Target, a DUF5615 domain-containing protein from Cyanophyceae (possibly one domain of it): MKFLIDEDLSPQAALYLQKELLVDAVSVRDRGLLGADDRQVFKYAFDEDRIIVTANIADFEDFINAYEVHGGIVFIQEGDLLRHEQISVITEAVKTIQTEIKAGRDMLNRVLYISFNGTKWFKNSP

Starting nanobody: QVQLQESGGGLVQAGGSLRLSCAASGNTFRDYAMGWYRQAPGKEREFVAAITTGGRTIYADSVKGRFTISRDNAKNTVYLQMNSLKPEDTAVYYCASGLPEYWGQGTQVTVSS

Co-folded model of the target and the binder:
Amino acid sequence: MKFLIDEDLSPQAALYLQKELLVDAVSVRDRGLLGADDRQVFKYAFDEDRIIVTANIADFEDFINAYEVHGGIVFIQEGDLLRHEQISVITEAVKTIQTEIKAGRDMLNRVLYISFNGTKWFKNSP
Amino acid sequence: QVQLQESGGGLVQAGGSLRLSCAASGNTFRDYAMGWYRQAPGKEREFVAAITTGGRTIYADSVKGRFTISRDNAKNTVYLQMNSLKPEDTAVYYCASGLPEYWGQGTQVTVSS
Repeated sequence: MKFLIDEDLSPQAALYLQKELLVDAVSVRDRGLLGADDRQVFKYAFDEDRIIVTANIADFEDFINAYEVHGGIVFIQEGDLLRHEQISVITEAVKTIQTEIKAGRDMLNRVLYISFNGTKWFKNSP
Repeated sequence: QVQLQESGGGLVQAGGSLRLSCAASGNTFRDYAMGWYRQAPGKEREFVAAITTGGRTIYADSVKGRFTISRDNAKNTVYLQMNSLKPEDTAVYYCASGLPEYWGQGTQVTVSS
């Protein structure tokens, strides 16, 4: 399972996932996509088989509505989390997705909405 | 740039099977996720199946359990095995790459009752 941490989140979250959860995670910054528009990030993630993790819900929801397929997205509801809070909520998201995979459910065309206060839900894309 | 060519369409009775092929030419086929879409007369084009570069697959609910997508990176080809076909599966089937960015010309599948 592979992740792409969007530029609105700390690249330290990708390092934490690599080191502590042993998960293939990279940041937009580490892949030379800093300054790329969100469409380019969306395409890169799908072609690389990476689940996007972002707090920029509005822009990526527009792409979900425009495209019929994507590799999975995690939407963090809060845009103002501190670094350690981001790492905490992203860790919960990764563990939730790992449970889904073990149950035989892929993240392809699925969206996980998650908040730091513990609420989370899945939405299937069209 | 990637060019896609579908084949394998035709007329088949309900309950029958067909295998669609999509040959890709151009740059790095193995670097793209691949998919199948279909468009029935008077309807919008709809998603059928996709396969990622890592071989992960996703299916529309209407075809799950009946259709199987696969890829052969050595032949730059993606396949759609369609079993237990229904008249509702009648459509032009399109191969696509990326999200999607490149489209094939389409192949007609007609399922008679």

The site on the target comprises Phe42, Lys43, Phe46, Asp47 and Tyr67 in helices, and Asp49, Glu68, Val69, His70, Leu108 and Asn109 in loops. All structures and binding effects here are computed and would need testing by experiment. Every substitution is in the nanobody, which is numbered sequentially, not by an antibody scheme. Each mutant is compared with the parent sequence, meaning the best design so far.

Q: What happens with p.Gly55Asp in CDR2 plus p.Leu99Gly and p.Pro100Thr in CDR3?

A: The mutant ranks worse and cannot be placed reliably on the target. In the parent sequence, Leu99 nestles against target Phe42, Lys43, Phe46, Tyr67 and Val69, while Gly55 and Pro100 make little or no contact. Removing leucine's side chain from this largely hydrophobic patch is the likeliest cause, though it is not tested alone.

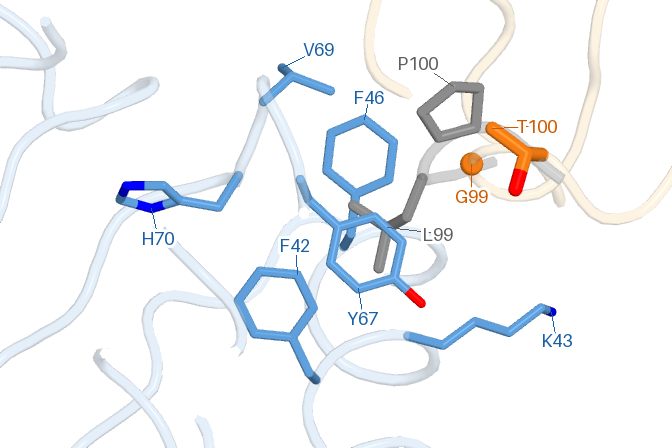
p.Leu99Gly and p.Pro100Thr near target Phe42, Phe46 and Tyr67, with old side chains gray, new ones orange and target residues blue. Throughout, dashed lines are the polar contacts of just the one model drawn; a bond that most other predictions lack is treated as absent in the text.

Q: How do p.Tyr32Trp in CDR1, p.Ile58Asn in CDR2 and p.Leu99Ile fare?

A: Together they are predicted to be deleterious, and the binding orientation becomes uncertain. Tyr32 only grazes target Asp47, but Ile58 rests on target Leu108, a poor partner for polar asparagine. Isoleucine at 99 stays hydrophobic, yet branches nearer the backbone and may fit less well.

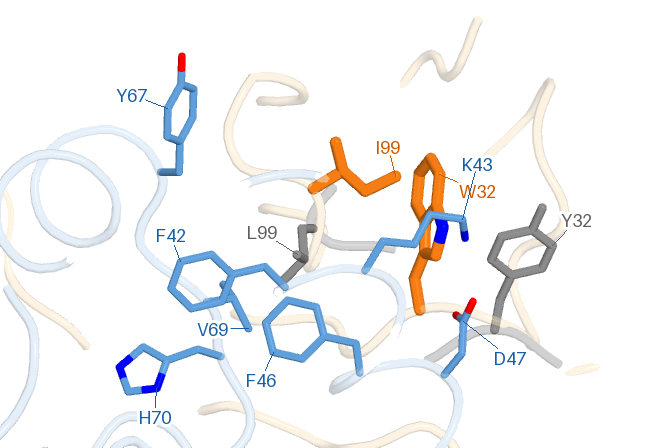
p.Leu99Ile and p.Tyr32Trp with target Phe42, Phe46, Asp47 and Tyr67.

Q: And if p.Leu99Ile comes with p.Asp31Tyr in CDR1 and p.Ile58Trp?

A: This mutant ranks worse, again without a dependable model of the complex. Asp31 is peripheral, whereas tryptophan at 58 could crowd target Leu108. Both Ile99 mutants also alter position 58, so the two effects cannot be separated.

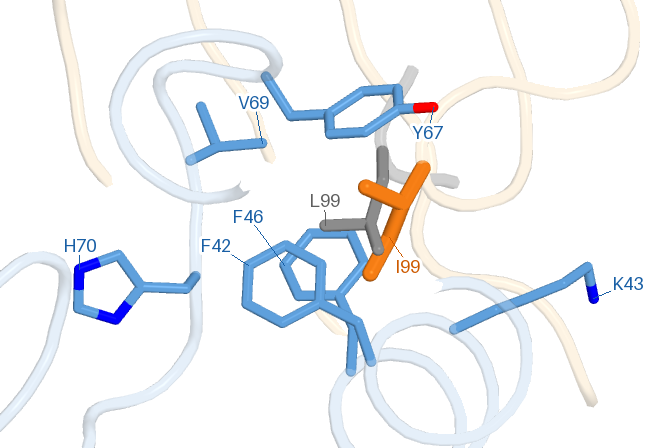
p.Leu99Ile among target Phe42, Lys43, Phe46, Tyr67 and Val69.

Q: What is the effect of p.Thr52Leu in CDR2 with p.Pro100Gly?

A: The pair is predicted to be beneficial and enters the parent sequence. Thr52 hydrogen-bonds to target Asp49 and touches Leu108. Leucine gives up both interactions but stays against Asp49 and reaches target Phe46, whose ring suits a nonpolar neighbour. Gly100 loses proline's faint contact with target Tyr67 and may loosen CDR3.

Elsewhere, the backbones of binder Ala33 and Thr53 gain hydrogen bonds to target Asp47, while binder Phe47 and Arg56 stop packing against target Glu68 and Leu108, respectively. The gain may reflect this resettling as well as leucine's fit.

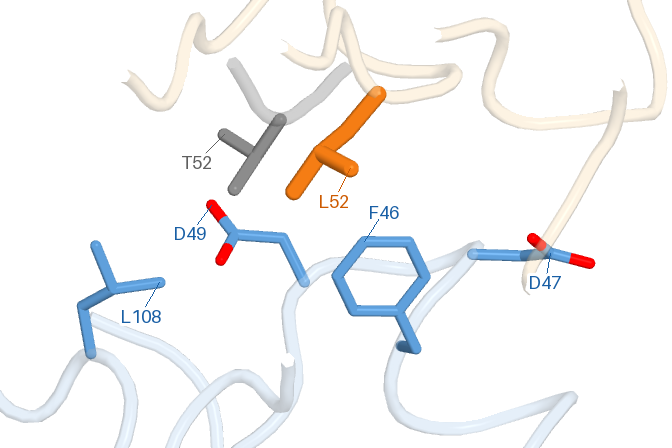
p.Thr52Leu beside target Phe46, Asp47, Asp49 and Leu108.

Q: What comes of combining p.Tyr32Lys, p.Gly55Asp and, in CDR3, p.Gly98Ser?

A: The mutant ranks better, and all three substitutions are carried forward. Gly98 hardly reaches the target, but serine's hydroxyl hydrogen-bonds to target Asp47, a plausible source of the gain. Lys32 only brushes that aspartate, as tyrosine did, though its charge is complementary. Position 55 still makes no lasting contact.

Binder Ala50 now meets target Phe46 and Arg56 returns to target Leu108, while a backbone hydrogen bond between binder Thr53 and target Asp47 is lost.

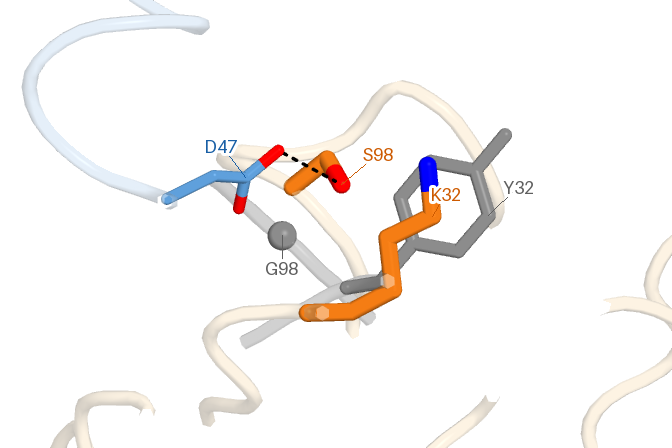
p.Gly98Ser and p.Tyr32Lys near target Asp47.

Q: How does CDR2 respond to p.Thr57Leu with p.Ile58Gly?

A: The mutant ranks worse. Ile58 lies against target Val69, Leu108 and Asn109, whereas glycine retains only a trace of contact with Leu108. Position 57 stays marginal. Binder Thr53 also loses its hydrogen bond to the target Asp47 backbone, and new bonds from binder Gly54 and Arg56 apparently cannot make up for these losses.

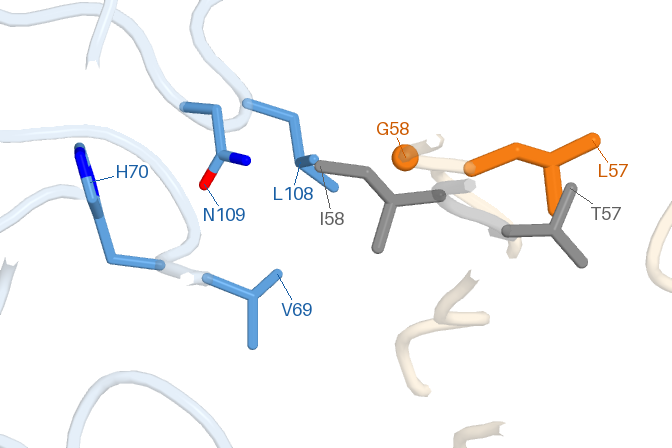
p.Ile58Gly and p.Thr57Leu facing target Val69, Leu108 and Asn109.

Q: What about p.Thr57Tyr with p.Ile58Val?

A: The predicted effect is deleterious. Valine, one carbon shorter than isoleucine, keeps target Val69 but no longer packs against Leu108 or Asn109. Tyr57 merely skims target Leu108, like the threonine it replaces. This suggests that position 58 needs enough length to span the patch.

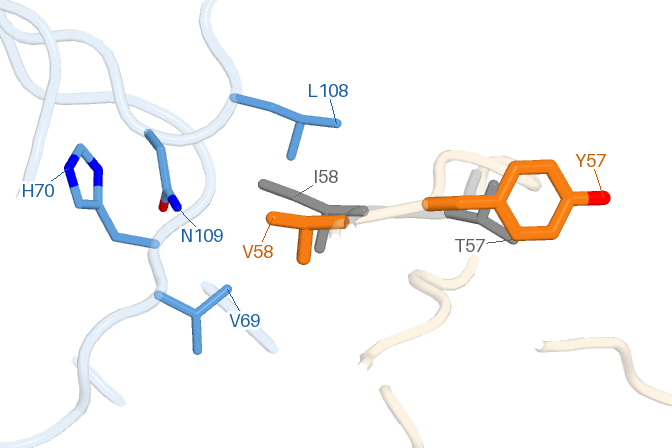
p.Ile58Val and p.Thr57Tyr facing target Val69, Leu108 and Asn109.

Q: Where does p.Lys32Arg rank when joined by p.Glu101Tyr in CDR3?

A: It ranks far worse than the parent sequence. Glu101 forms a salt bridge with target Lys43, which uncharged tyrosine cannot replace, and Tyr101 finds no stable partner. Arg32 keeps lysine's charge and its slight contact with target Asp47. Binder Thr53's hydrogen bond to the target Asp47 backbone also disappears.

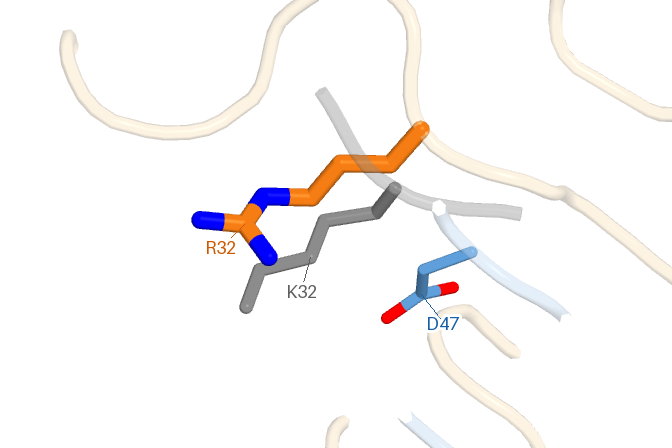
p.Lys32Arg near target Asp47.

Q: What do p.Leu52His and p.Ser98Tyr do together?

A: They are predicted to be strongly deleterious, leaving no trustworthy placement on the target. Histidine puts a polar ring where leucine meets target Phe46 and Asp49, and tyrosine is probably too long to reproduce serine's hydrogen bond to target Asp47. Either could be responsible.

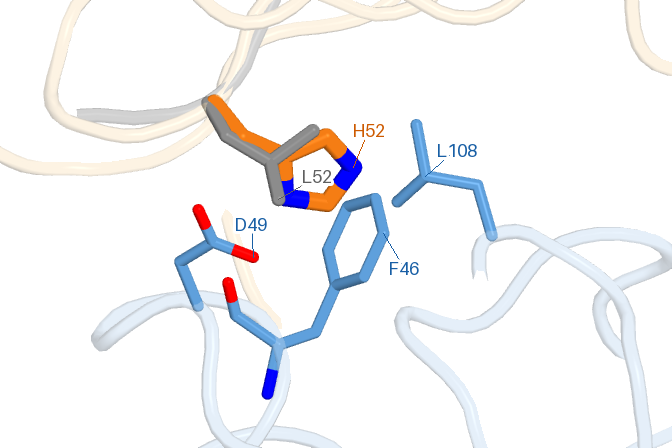
p.Leu52His laid onto the parent sequence's pose, with target Phe46, Asp49 and Leu108.

Q: How do the CDR2 substitutions p.Gly54Ser and p.Arg56Lys fare?

A: This mutant ranks better and becomes the parent sequence. Gly54 has no consistent contact, but serine touches target Asp49 and hydrogen-bonds to it. Lys56 keeps arginine's salt bridge to Asp49 and its contact with target Leu108, while giving up the bridge to target Asp106. Surrounding one carboxylate with a hydroxyl and a positive charge plausibly outweighs that loss.

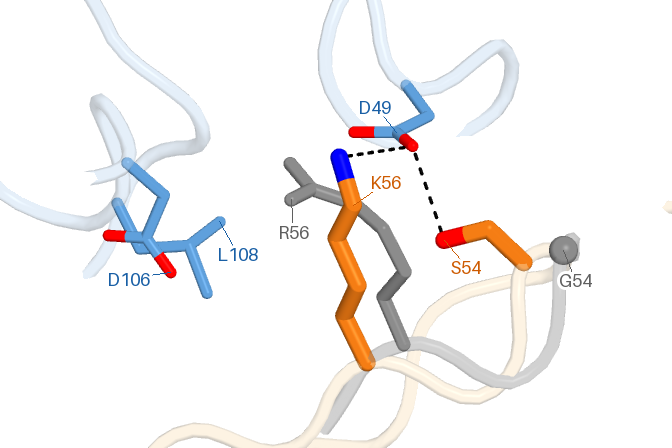
p.Arg56Lys and p.Gly54Ser with target Asp49, Asp106 and Leu108.

Q: What follows from pairing p.Asp31Phe with p.Glu101Tyr?

A: The prediction is strongly deleterious, and the contacts do not explain it. Position 31 only grazes target Asp47 before and after, and the same holds for position 101 and target Lys43. Both Tyr101 mutants rank far worse, which casts suspicion on that substitution. But Glu101 forms no salt bridge in this parent sequence, so a broken bridge cannot be the whole story.

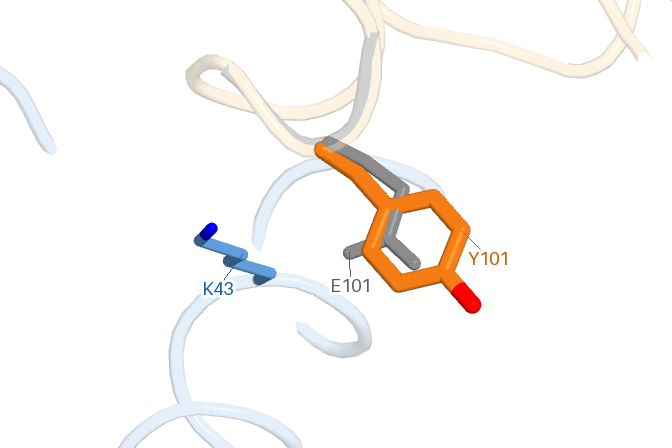
p.Glu101Tyr near target Lys43.

Q: What is the result of p.Leu52Phe, p.Lys56Ile and p.Ser98Gly?

A: The mutant ranks far worse, and its position on the target is unresolved. Isoleucine cannot form lysine's salt bridge to target Asp49, glycine lacks the hydroxyl that bonds to target Asp47, and phenylalanine may crowd target Phe46. Earlier designs dock with Gly98, so that reversion alone is an unlikely explanation.

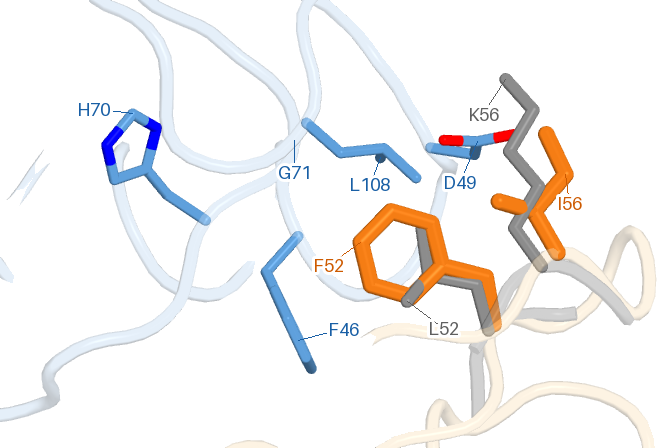
p.Leu52Phe and p.Lys56Ile with target Phe46, Asp49 and Leu108.

Q: How about p.Ala33Val in CDR1 with p.Ser98Asn?

A: These are predicted to be strongly deleterious, and no convincing complex emerges. Ala33 sits against target Phe46 while its backbone hydrogen-bonds to target Asp47, so there may be no room for valine. Asparagine can donate hydrogen bonds, but may not meet Asp47 at the distance serine does.

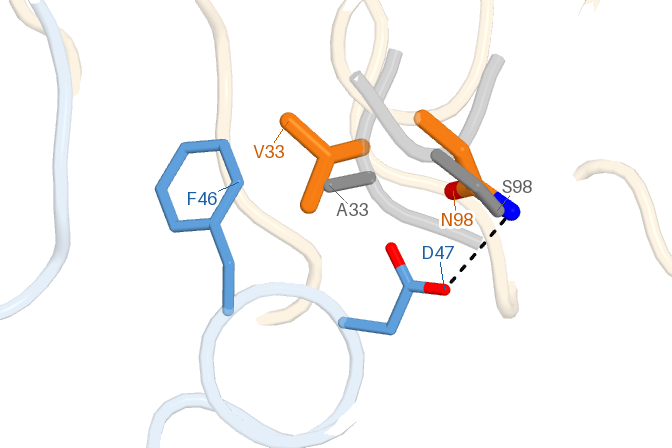
p.Ala33Val and p.Ser98Asn beside target Phe46 and Asp47.

Q: What happens when p.Leu52Tyr accompanies p.Gly100Ser?

A: The mutant ranks far worse and cannot be docked with confidence. As with histidine and phenylalanine, a ring at 52 may not fit leucine's place against target Phe46 and Asp49. Gly100 has only a glancing contact with target Lys43, though serine could alter the loop's shape.

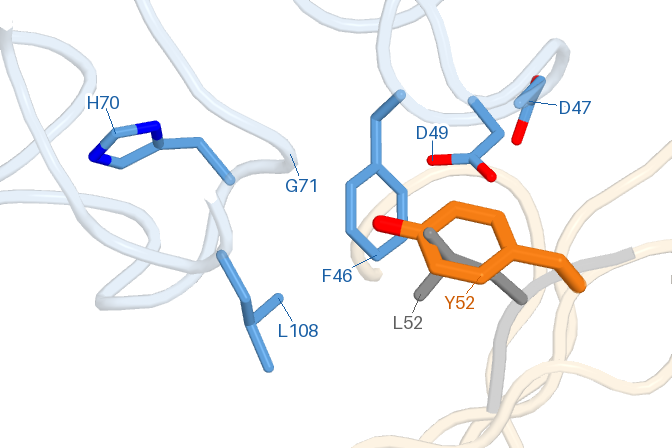
p.Leu52Tyr with target Phe46, Asp47, Asp49 and Leu108.

Q: And p.Leu52Asp with p.Gly100Pro?

A: This combination is predicted to be strongly deleterious, with no reliable binding orientation. Aspartate replaces a nonpolar contact with target Phe46 and brings a negative charge next to target Asp49, probably repelling it. The starting design accommodates Pro100, making position 52 the likelier cause.

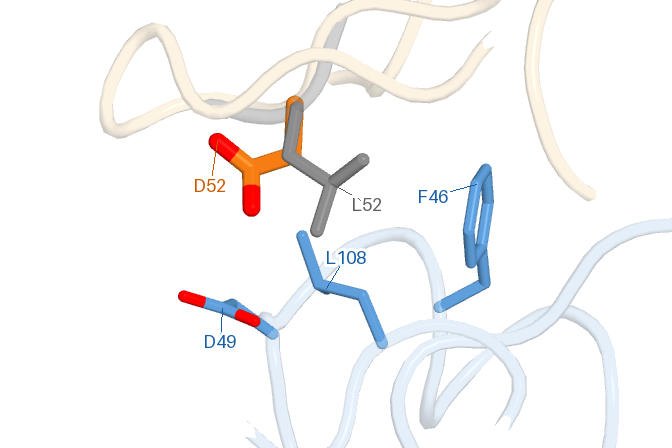
p.Leu52Asp laid onto the parent sequence's pose, with target Phe46, Asp49 and Leu108.

Q: What is the effect of p.Leu52Ile with p.Ser54Tyr?

A: The mutant ranks far worse. Isoleucine preserves leucine's contacts with target Phe46 and Asp49, but Tyr54 loses serine's hydrogen bond and packing with Asp49 and only brushes target Lys2. That points to position 54, although a subtler cost from isoleucine remains possible.

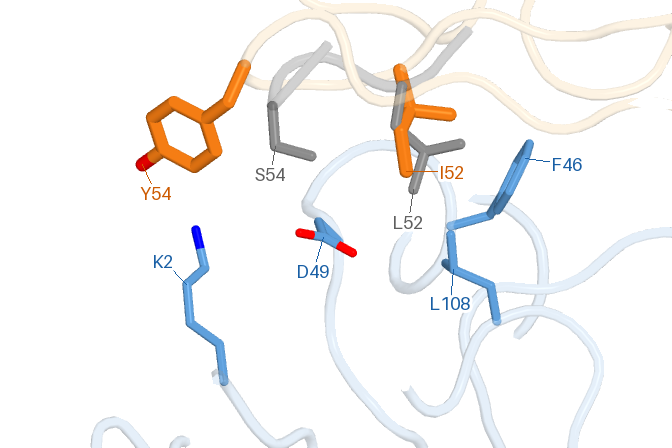
p.Leu52Ile and p.Ser54Tyr with target Lys2, Phe46, Asp49 and Leu108.

The best design overall carries p.Tyr32Lys, p.Thr52Leu, p.Gly54Ser, p.Gly55Asp, p.Arg56Lys, p.Gly98Ser and p.Pro100Gly. It ranks far better than the starting nanobody, and its interface is predicted with confidence.

Final sequence: QVQLQESGGGLVQAGGSLRLSCAASGNTFRDKAMGWYRQAPGKEREFVAAILTSDKTIYADSVKGRFTISRDNAKNTVYLQMNSLKPEDTAVYYCASSLGEYWGQGTQVTVSS

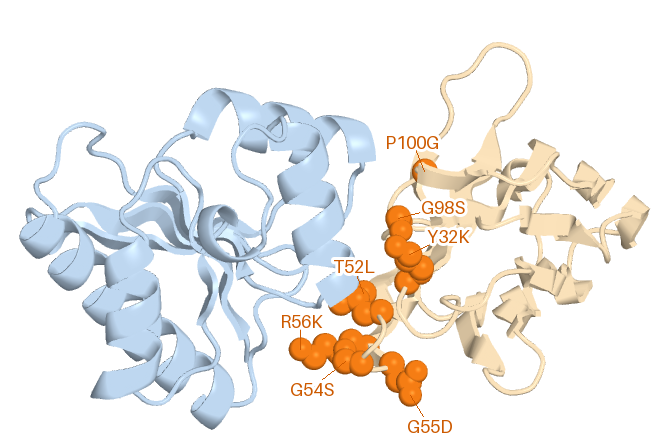
The whole final complex, with the target pale blue, the nanobody pale orange and side chains that differ from the start as orange spheres.

Q: What does this target want from a binder?

A: The predictions favor aliphatic side chains around target Phe46: small alanines at binder positions 33 and 50, leucine at 52, isoleucine at 58 reaching target Val69 and Leu108, and leucine at 99 extending to target Phe42, Lys43 and Tyr67. Framework Tyr37 and Phe47, never varied here, engage target Tyr67, Glu68 and Val69.

They also favor compact hydrogen-bond donors for the target's aspartates. Binder Ser98 and the Ala33 backbone bond to Asp47, Thr53 bonds to its backbone, and Ser54 and positively charged Lys56 meet Asp49.

Since substitutions always come in groups, the cautions are inferences. The predictions argue against rings or negative charge at 52, larger residues at 33, 54 and 98, shortening or reshaping the side chains at 58 and 99, a hydrophobic replacement for Lys56, and tyrosine in place of Glu101.